Target, a porin opacity type domain-containing protein from uncultured Sulfurovum sp.: MHKIIISTLLLTSFTLAGPSYSFFGVQTSYLDYNHVSSPSLGLKYGVQQGMWRTTLNLDYAKSSNDTLTSFIIQADKGILQSAMKDSPFKPYVGFSLGMLQHDNSGTDKGYGIGLNTGVSYLLNDAIDLDLGYRYLSTSKMNNIKSLNSLNLSLHYFY

Starting design, a 93-residue helical minibinder: DEREELRELLSSASKKVLKAFEDDDDDGFKSALSSAVSKAEKKAEESGGGSALEAAQAVIFLKALKRFIDDDDDDASKIFVLIVLQQLVFMLQ

Here is the predicted structure of the unmutated complex.
């Protein structure tokens, strides 16, 4: 019953909007966790509908003996709409939920909840470039308490 | 059309996974998710153009989701699976 309520809340949030625009993307990131700095590559799949955007992120970071795999859902709301009305820059704020897997001599799995902010730049009608920052606070992870990421993405709308 | 067929497939899978979660049926949960992966893979093979792309994207994220839930019977992990499944259905509206 509660799970249906969670699903219904997500659907209600998006059923009120006008036309939706789906996109896929590729992401490169700079991650900082547990005193480890690591580059990351990722895939994105999402939808823009009105001022809201929801995105699934699948990210993989590897350094030496350390890997971090992340599956993150994020919801972003466009901000400063009046100030940016005629601008190709589309700033946003949002929140994220995710599952994390950290492998370093063993496997450590957990969850993350966090906030993100960034700006998308419209290159043309189908492509934008996105620079974002995300902070995740983790739970049930022994080796990672938080994760900071600076994310650069290219989104293709189809 | 093919997009609506994919949406119905994922919607049906979401309902089966939810029922398995409510019934505390770990084997049923994993089986329903594996079935969703298999059906999405078949849809991607059968589809052309843009529909094939959407099906392939669903396969990528469903496989990743399944990999995260393997050997894990934690309720929080199962709730995340359910949220992602609903988001995938929403993306296909």
């Amino acid at each position: 019953m509660h799970k249906i309520i969670i699903s219904t809340l997500l659907l209600t949030s998006f059923t009120l909007a006008g036309p939706s625009y789906s996109f896929f993307g590729v992401q490169t990131s700079y991650l900082d966790y547990n005193h480890v700095s690591s580059p990351s590559l990722g895939l994105k799949y999402g939808v823009q509908q009105g001022m809201w955007r929801t995105t699934l992120n699948l990210d993989y970071a590897k350094s030496s003996n350390d890997t971090l795999t992340s599956f993150i859902i994020q919801a972003d709301k466009g901000i400063l709409q009046s100030a940016m009305k005629d601008s190709p820059f589309k700033p946003y704020v949002g929140f994220s939920l995710g599952m994390l897997q950290h492998d370093n001599s063993g496997t450590d799995k957990g969850y993350g909840i966090g906030l993100n902010t960034g700006v998308s730049y419209l290159l043309n009608d189908a492509i934008d470039l996105d620079l974002g920052y995300r902070y995740l606070s983790t739970s049930k992870m022994n080796n990672i308490k938080s994760l900071n990421s600076l994310n650069l993405s290219l989104h293709y709308f189809y | 059309d093919e997009r609506e067929e994919l949406r119905e497939l994922l919607s049906s899978a979401s309902k089966k996974v939810l029922k398995a979660f409510e019934d505390d049926d770990d084997d049923g949960f994993k089986s329903a998710l594996s079935s969703a992966v298999s059906k999405a893979e078949k849809k991607a093979e059968e589809s052309g153009g843009g529909s094939a792309l959407e099906a392939a994207q669903a396969v990528i994220f469903l496989k990743a989701l399944k990999r995260f839930i393997d050997d894990d019977d934690d309720d929080a992990s199962k709730i995340f699976v359910l949220i992602v499944l609903q988001q995938l259905v929403f993306m296909l509206q």

The site is a largely hydrophobic face of the target's strands, including Tyr45, Leu56, Phe71 and Met99. Binder helices 3 and 4 lie against this face, while helix 1 meets a helix near the target's N terminus. None of these binders has been made or tested, and all structures and binding effects are computed. Each trial mutates the binder and is compared with the parent sequence, the best design up to that point.

Trial 1 changes methionine 91 to isoleucine in helix 4, where the methionine rests on target Tyr45, Gly46, Val47 and Leu56. Under this mutation, the predicted affinity moves upward, and the variant becomes the parent sequence. Ile91 keeps all four contacts and adds a backbone hydrogen bond to target Ser22. A stiffer, branched side chain may fill this hydrophobic patch with less loss of freedom.

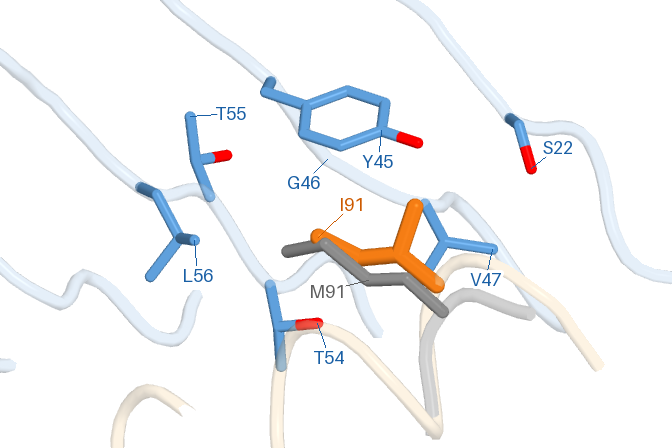
Methionine 91 (gray) to isoleucine (orange), with target residues in blue, including Ser22, Tyr45, Val47 and Leu56. Only one of the repeated predictions is pictured each time, with dashes for its possible hydrogen bonds; a bond that most other predictions lack is treated as absent in the text.

Trial 2 changes leucine 18 to phenylalanine in helix 1, where the leucine touches target Ser7 and Leu11. Taken on its own, the mutation appears binding-neutral in the prediction, and it is not kept. The ring retains Leu11 and trades Ser7 for Leu10, probably an even exchange.

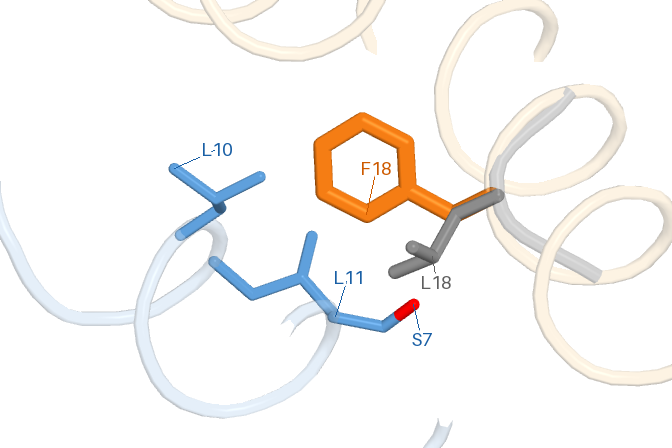
Leucine 18 to phenylalanine, beside target Ser7, Leu10 and Leu11.

Trial 3 combines leucine 18 to isoleucine with leucine 82 to isoleucine. Leu18 meets target Ser7 and Leu11, and Leu82, in helix 4, meets target Leu10. For this variant, the modelled strength of binding persists, and the parent sequence stands. Both hydrophobic contacts survive and only Ser7 is lost, suggesting that exact shape matters little here.

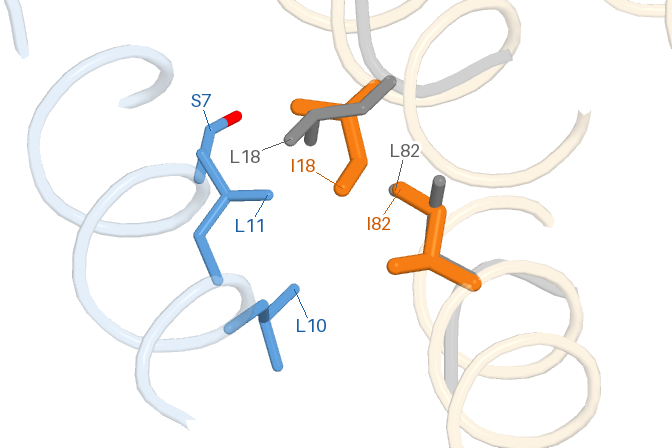
Leucine 18 to isoleucine and leucine 82 to isoleucine, with target Ser7, Leu10 and Leu11.

Trial 4 pairs phenylalanine 61 to methionine with isoleucine 91 to threonine. Phe61, in helix 3, spans target Leu43, Lys44, Tyr45, Leu56, Asn57, Leu58 and Phe71, while Ile91 covers Tyr45 to Val47 and Leu56. Under these mutations, the computed affinity moves downward, and both are dropped. Met61 reaches only Leu56, Leu58 and Phe71, and the smaller, polar Thr91 loses Val47 and Leu56. Thinner hydrophobic packing at either position could be responsible.

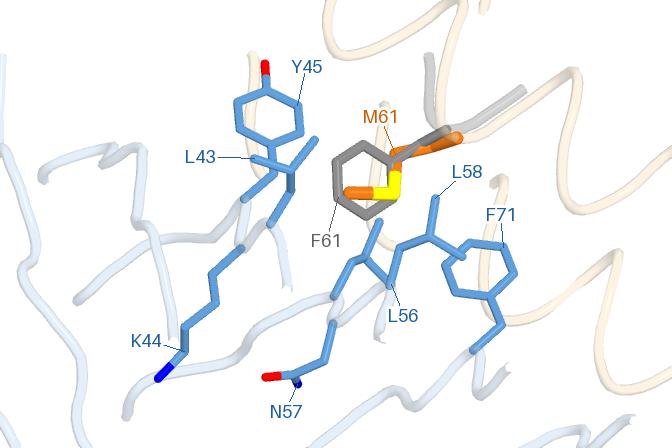
Phenylalanine 61 to methionine, among target Leu43, Tyr45, Leu56, Leu58 and Phe71.

Trial 5 changes alanine 64 to proline in helix 3, where the alanine sits against target Leu58 and Phe71. By itself, the mutation is predicted to be binding-neutral, and it is left out. Proline keeps both contacts, although binder Phe68 slips off target Thr69 and Ser70. Proline usually strains a helix, but no net cost shows here.

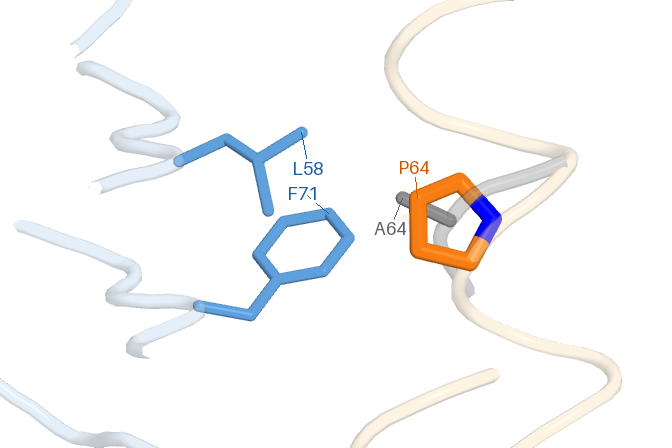
Alanine 64 to proline, against target Leu58 and Phe71.

Trial 6 changes glutamate 54 to aspartate in helix 3. The glutamate lies against target Tyr45 and Tyr158 and hydrogen-bonds to both. For the aspartate variant, the predicted strength of binding grows, making it the new parent sequence. Asp54 keeps both hydrogen bonds but packs only against Tyr158. The contacts do not explain the gain, though a shorter side chain might hold those bonds with less flexibility.

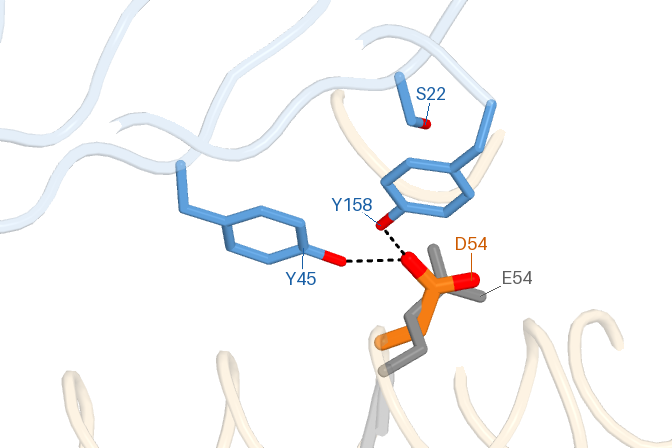
Glutamate 54 to aspartate, with target Ser22, Tyr45 and Tyr158.

Trial 7 combines leucine 18 to isoleucine with phenylalanine 61 to valine. Leu18 touches target Ser7 and Leu11, and Phe61 stretches across the strands from target Leu43 to Phe71. With this pair, the expected affinity falls, and neither mutation is retained. Ile18 keeps its partners, whereas Val61 reaches only Leu56 and Phe71. Since Ile18 is tolerated in trial 3, losing the broad ring is the likelier cause, although it is not tested alone.

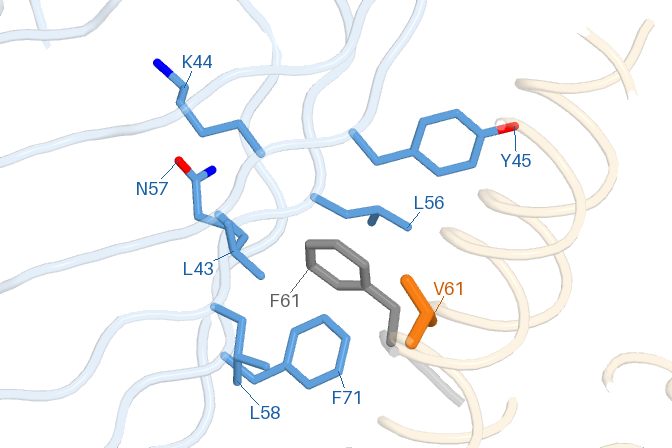
Phenylalanine 61 to valine, with target Leu43, Tyr45, Leu56, Leu58 and Phe71.

Trial 8 pairs phenylalanine 61 to tyrosine with arginine 67 to alanine, both in helix 3. Phe61 occupies its patch around target Tyr45, Leu56 and Phe71, while Arg67 only grazes target Lys109. Together, the mutations appear binding-neutral in the model and are not carried forward. Tyr61 still covers Tyr45, Leu56, Leu58 and Phe71 and hydrogen-bonds to the backbone of Leu43 and Lys44, which may offset the cost of burying a hydroxyl. Ala67 remains peripheral.

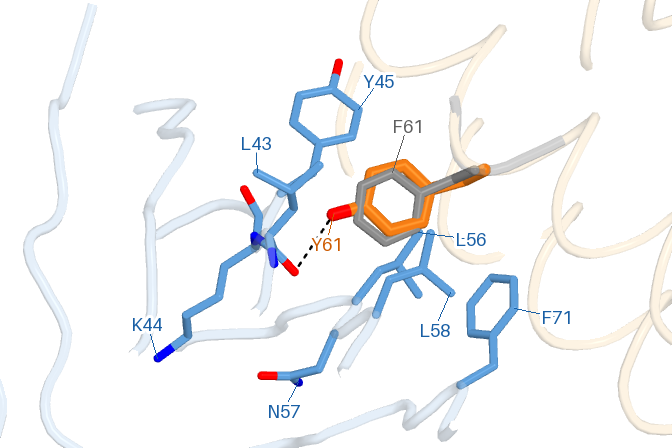
Phenylalanine 61 to tyrosine, with target Leu43, Lys44, Tyr45, Leu56 and Phe71.

Trial 9 changes glutamine 86 to lysine in helix 4, where the glutamine hydrogen-bonds to the backbone of target Leu10. For this variant, the computed strength of binding holds steady, so the parent sequence stays. Lys86 keeps that bond, adds another to the Thr12 backbone and leans on Leu10. Water probably competes for such bonds, limiting their value.

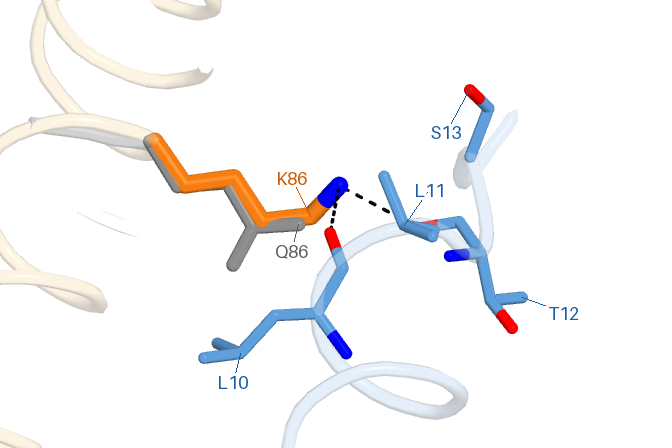
Glutamine 86 to lysine, near target Leu10, Leu11, Thr12 and Ser13.

Trial 10 changes aspartate 75 to tyrosine at the start of helix 4, where the aspartate forms a salt bridge with target Lys3. Under this mutation, the predicted affinity does not move, and Asp75 is retained. The tyrosine instead rests on target His2 and hydrogen-bonds to it, which may compensate for the lost charge pair.

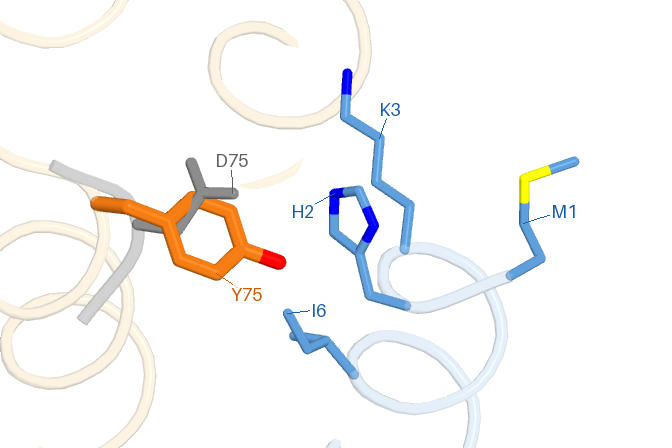
Aspartate 75 to tyrosine, near target His2, Lys3 and Ile6.

Trial 11 combines glutamine 57 to leucine with phenylalanine 68 to methionine, both in helix 3. Gln57 touches target Phe24 and Tyr45, and Phe68 covers target Thr69 to Phe71 and Met99 to Gln101. Taken together, the mutations appear to favor modelled binding, and both enter the parent sequence. Leu57 adds target Leu43 to its partners. Met68 gives up the polar Ser70 and Gln101 but keeps the rest, along with a backbone hydrogen bond to target Lys109. Both plausibly suit their hydrophobic surroundings, but their contributions cannot be separated here.

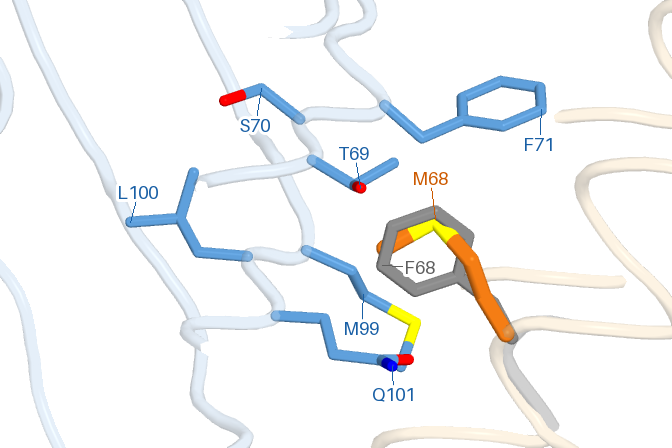
Phenylalanine 68 to methionine, with target Thr69, Phe71, Met99 and Leu100.

Trial 12 changes serine 77 to alanine in helix 4. The serine hydrogen-bonds to target Tyr111, with a backbone bond alongside its side-chain one. For the alanine variant, the expected strength of binding persists, and the mutation is set aside. Ala77 keeps the backbone bond and packs against Tyr111, so the hydroxyl seems dispensable.

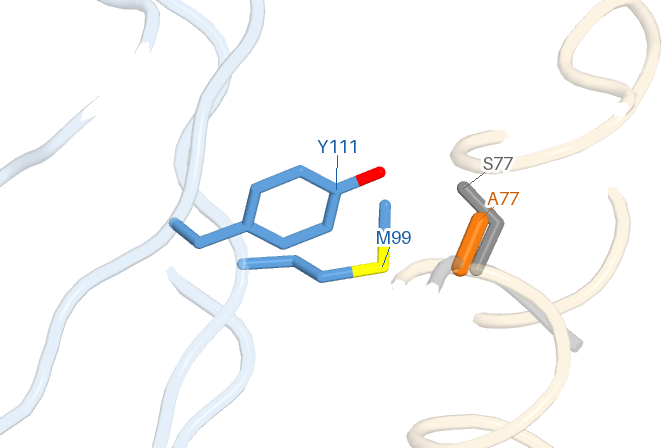
Serine 77 to alanine, with target Met99 and Tyr111.

Trial 13 pairs leucine 65 to phenylalanine with aspartate 75 to glycine. Leu65, in helix 3, rests on target Phe71, and Asp75 pairs with target Lys3. Under these mutations, the predicted affinity declines, and both are discarded. Phe65 also reaches target Met99, but Gly75 makes no lasting contact, and binder Leu57 and Ala64 lose target Leu43 and Phe71, respectively. The larger ring may displace helix 3, or glycine may loosen helix 4 while offering nothing in place of the salt bridge.

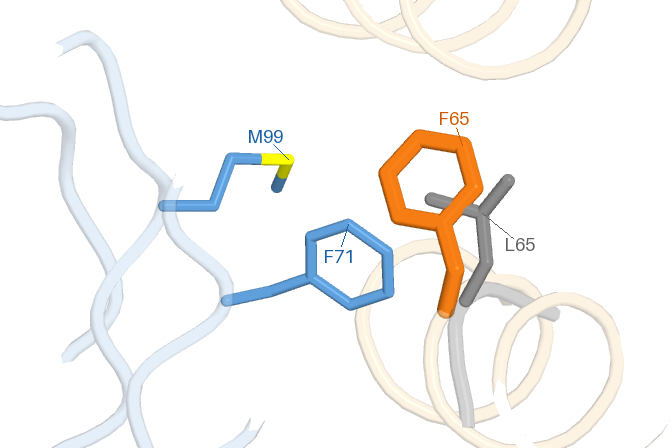
Leucine 65 to phenylalanine, beside target Phe71 and Met99.

Trial 14 changes phenylalanine 61 to tryptophan, in the patch lined by target Leu43, Tyr45, Leu56, Leu58 and Phe71. Taken on its own, the mutation appears to disfavor binding in the prediction, and Phe61 stays. Trp61 touches the same residues, but binder Leu57 loses target Leu43, and binder Met68 loses target Thr69 and Phe71. The bulkier ring probably props its neighbors away from the surface.

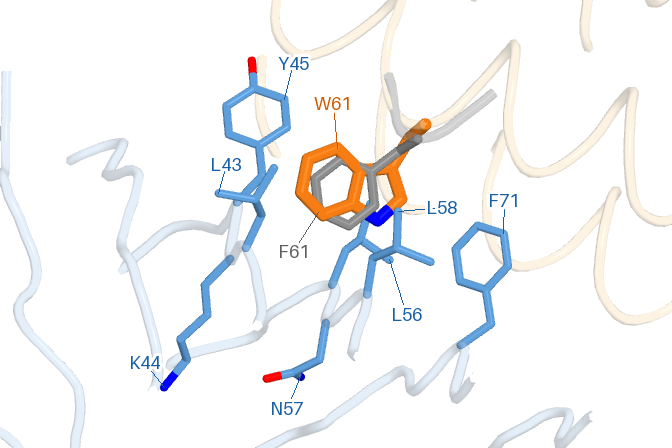
Phenylalanine 61 to tryptophan, among target Leu43, Tyr45, Leu56, Leu58 and Phe71.

Trial 15 changes leucine 57 to lysine, where the leucine lies against target Phe24, Leu43 and Tyr45. For the lysine variant, the modelled strength of binding shrinks, so the leucine remains. Lys57 gains a hydrogen bond to target Tyr158 but, like the original glutamine, misses Leu43. Binder Leu53 also loses target Phe24 and Tyr158, and Asp54 loses its bond to target Tyr45. A long, charged side chain seems to disrupt this hydrophobic cluster.

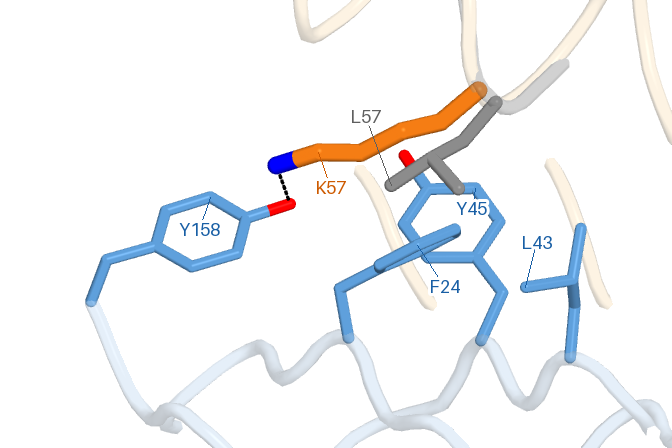
Leucine 57 to lysine, with target Phe24, Leu43, Tyr45 and Tyr158.

Trial 16 changes leucine 92 to valine at the end of helix 4, where the leucine only brushes target Tyr45. Under this mutation, the computed affinity stays about level, and the parent sequence is unchanged. Valine is equally marginal, so this position probably contributes little.

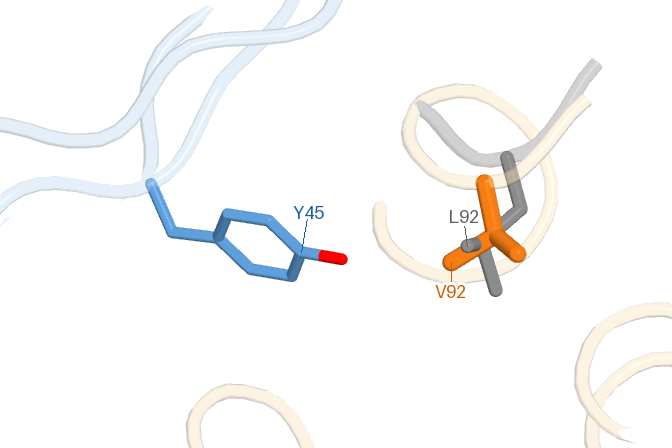
Leucine 92 to valine, near target Tyr45.

The best design comes from trial 11 and carries glutamate 54 to aspartate, glutamine 57 to leucine, phenylalanine 68 to methionine and methionine 91 to isoleucine. It is predicted to bind far better than the starting design, and its interface is modelled with confidence.

Final sequence: DEREELRELLSSASKKVLKAFEDDDDDGFKSALSSAVSKAEKKAEESGGGSALDAALAVIFLKALKRMIDDDDDDASKIFVLIVLQQLVFILQ

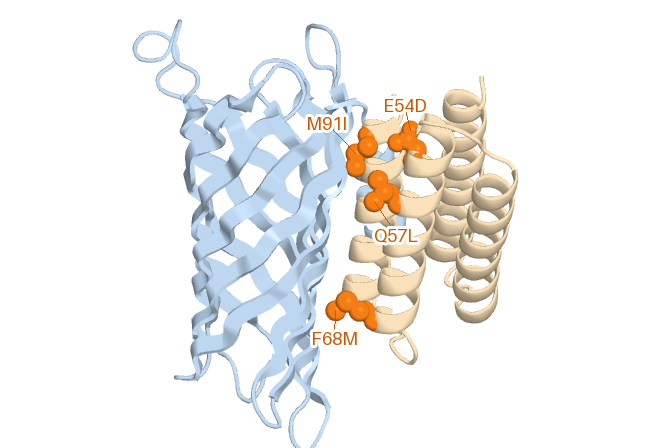
The final complex, with the target in pale blue, the binder in pale orange and the side chains that differ from the start as orange spheres.

Against this target, the predictions favor close-fitting hydrophobic side chains on binder helices 3 and 4. Position 61 makes the broadest contact and suits a single aromatic ring, with phenylalanine retained and tyrosine apparently tolerated. Leucine suits position 57, against target Phe24, Leu43 and Tyr45, and isoleucine suits position 91, over target Val47 and Leu56. Methionine fits at 68, though its separate benefit is unknown. Binder Phe80, Val84 and Leu88 extend this hydrophobic face but are never varied. At its edge, a short aspartate at 54 is favored for bonding to target Tyr45 and Tyr158.

The predictions argue against tryptophan at 61 and lysine at 57. Less certainly, because these occur only in paired mutations, they disfavor methionine or valine at 61, threonine at 91, and phenylalanine at 65 combined with glycine at 75. The substitutions tried at 18, 77, 82, 86 and 92 show no predicted gain, and an extra hydrogen bond is not expected to make up for disturbed packing on the strands.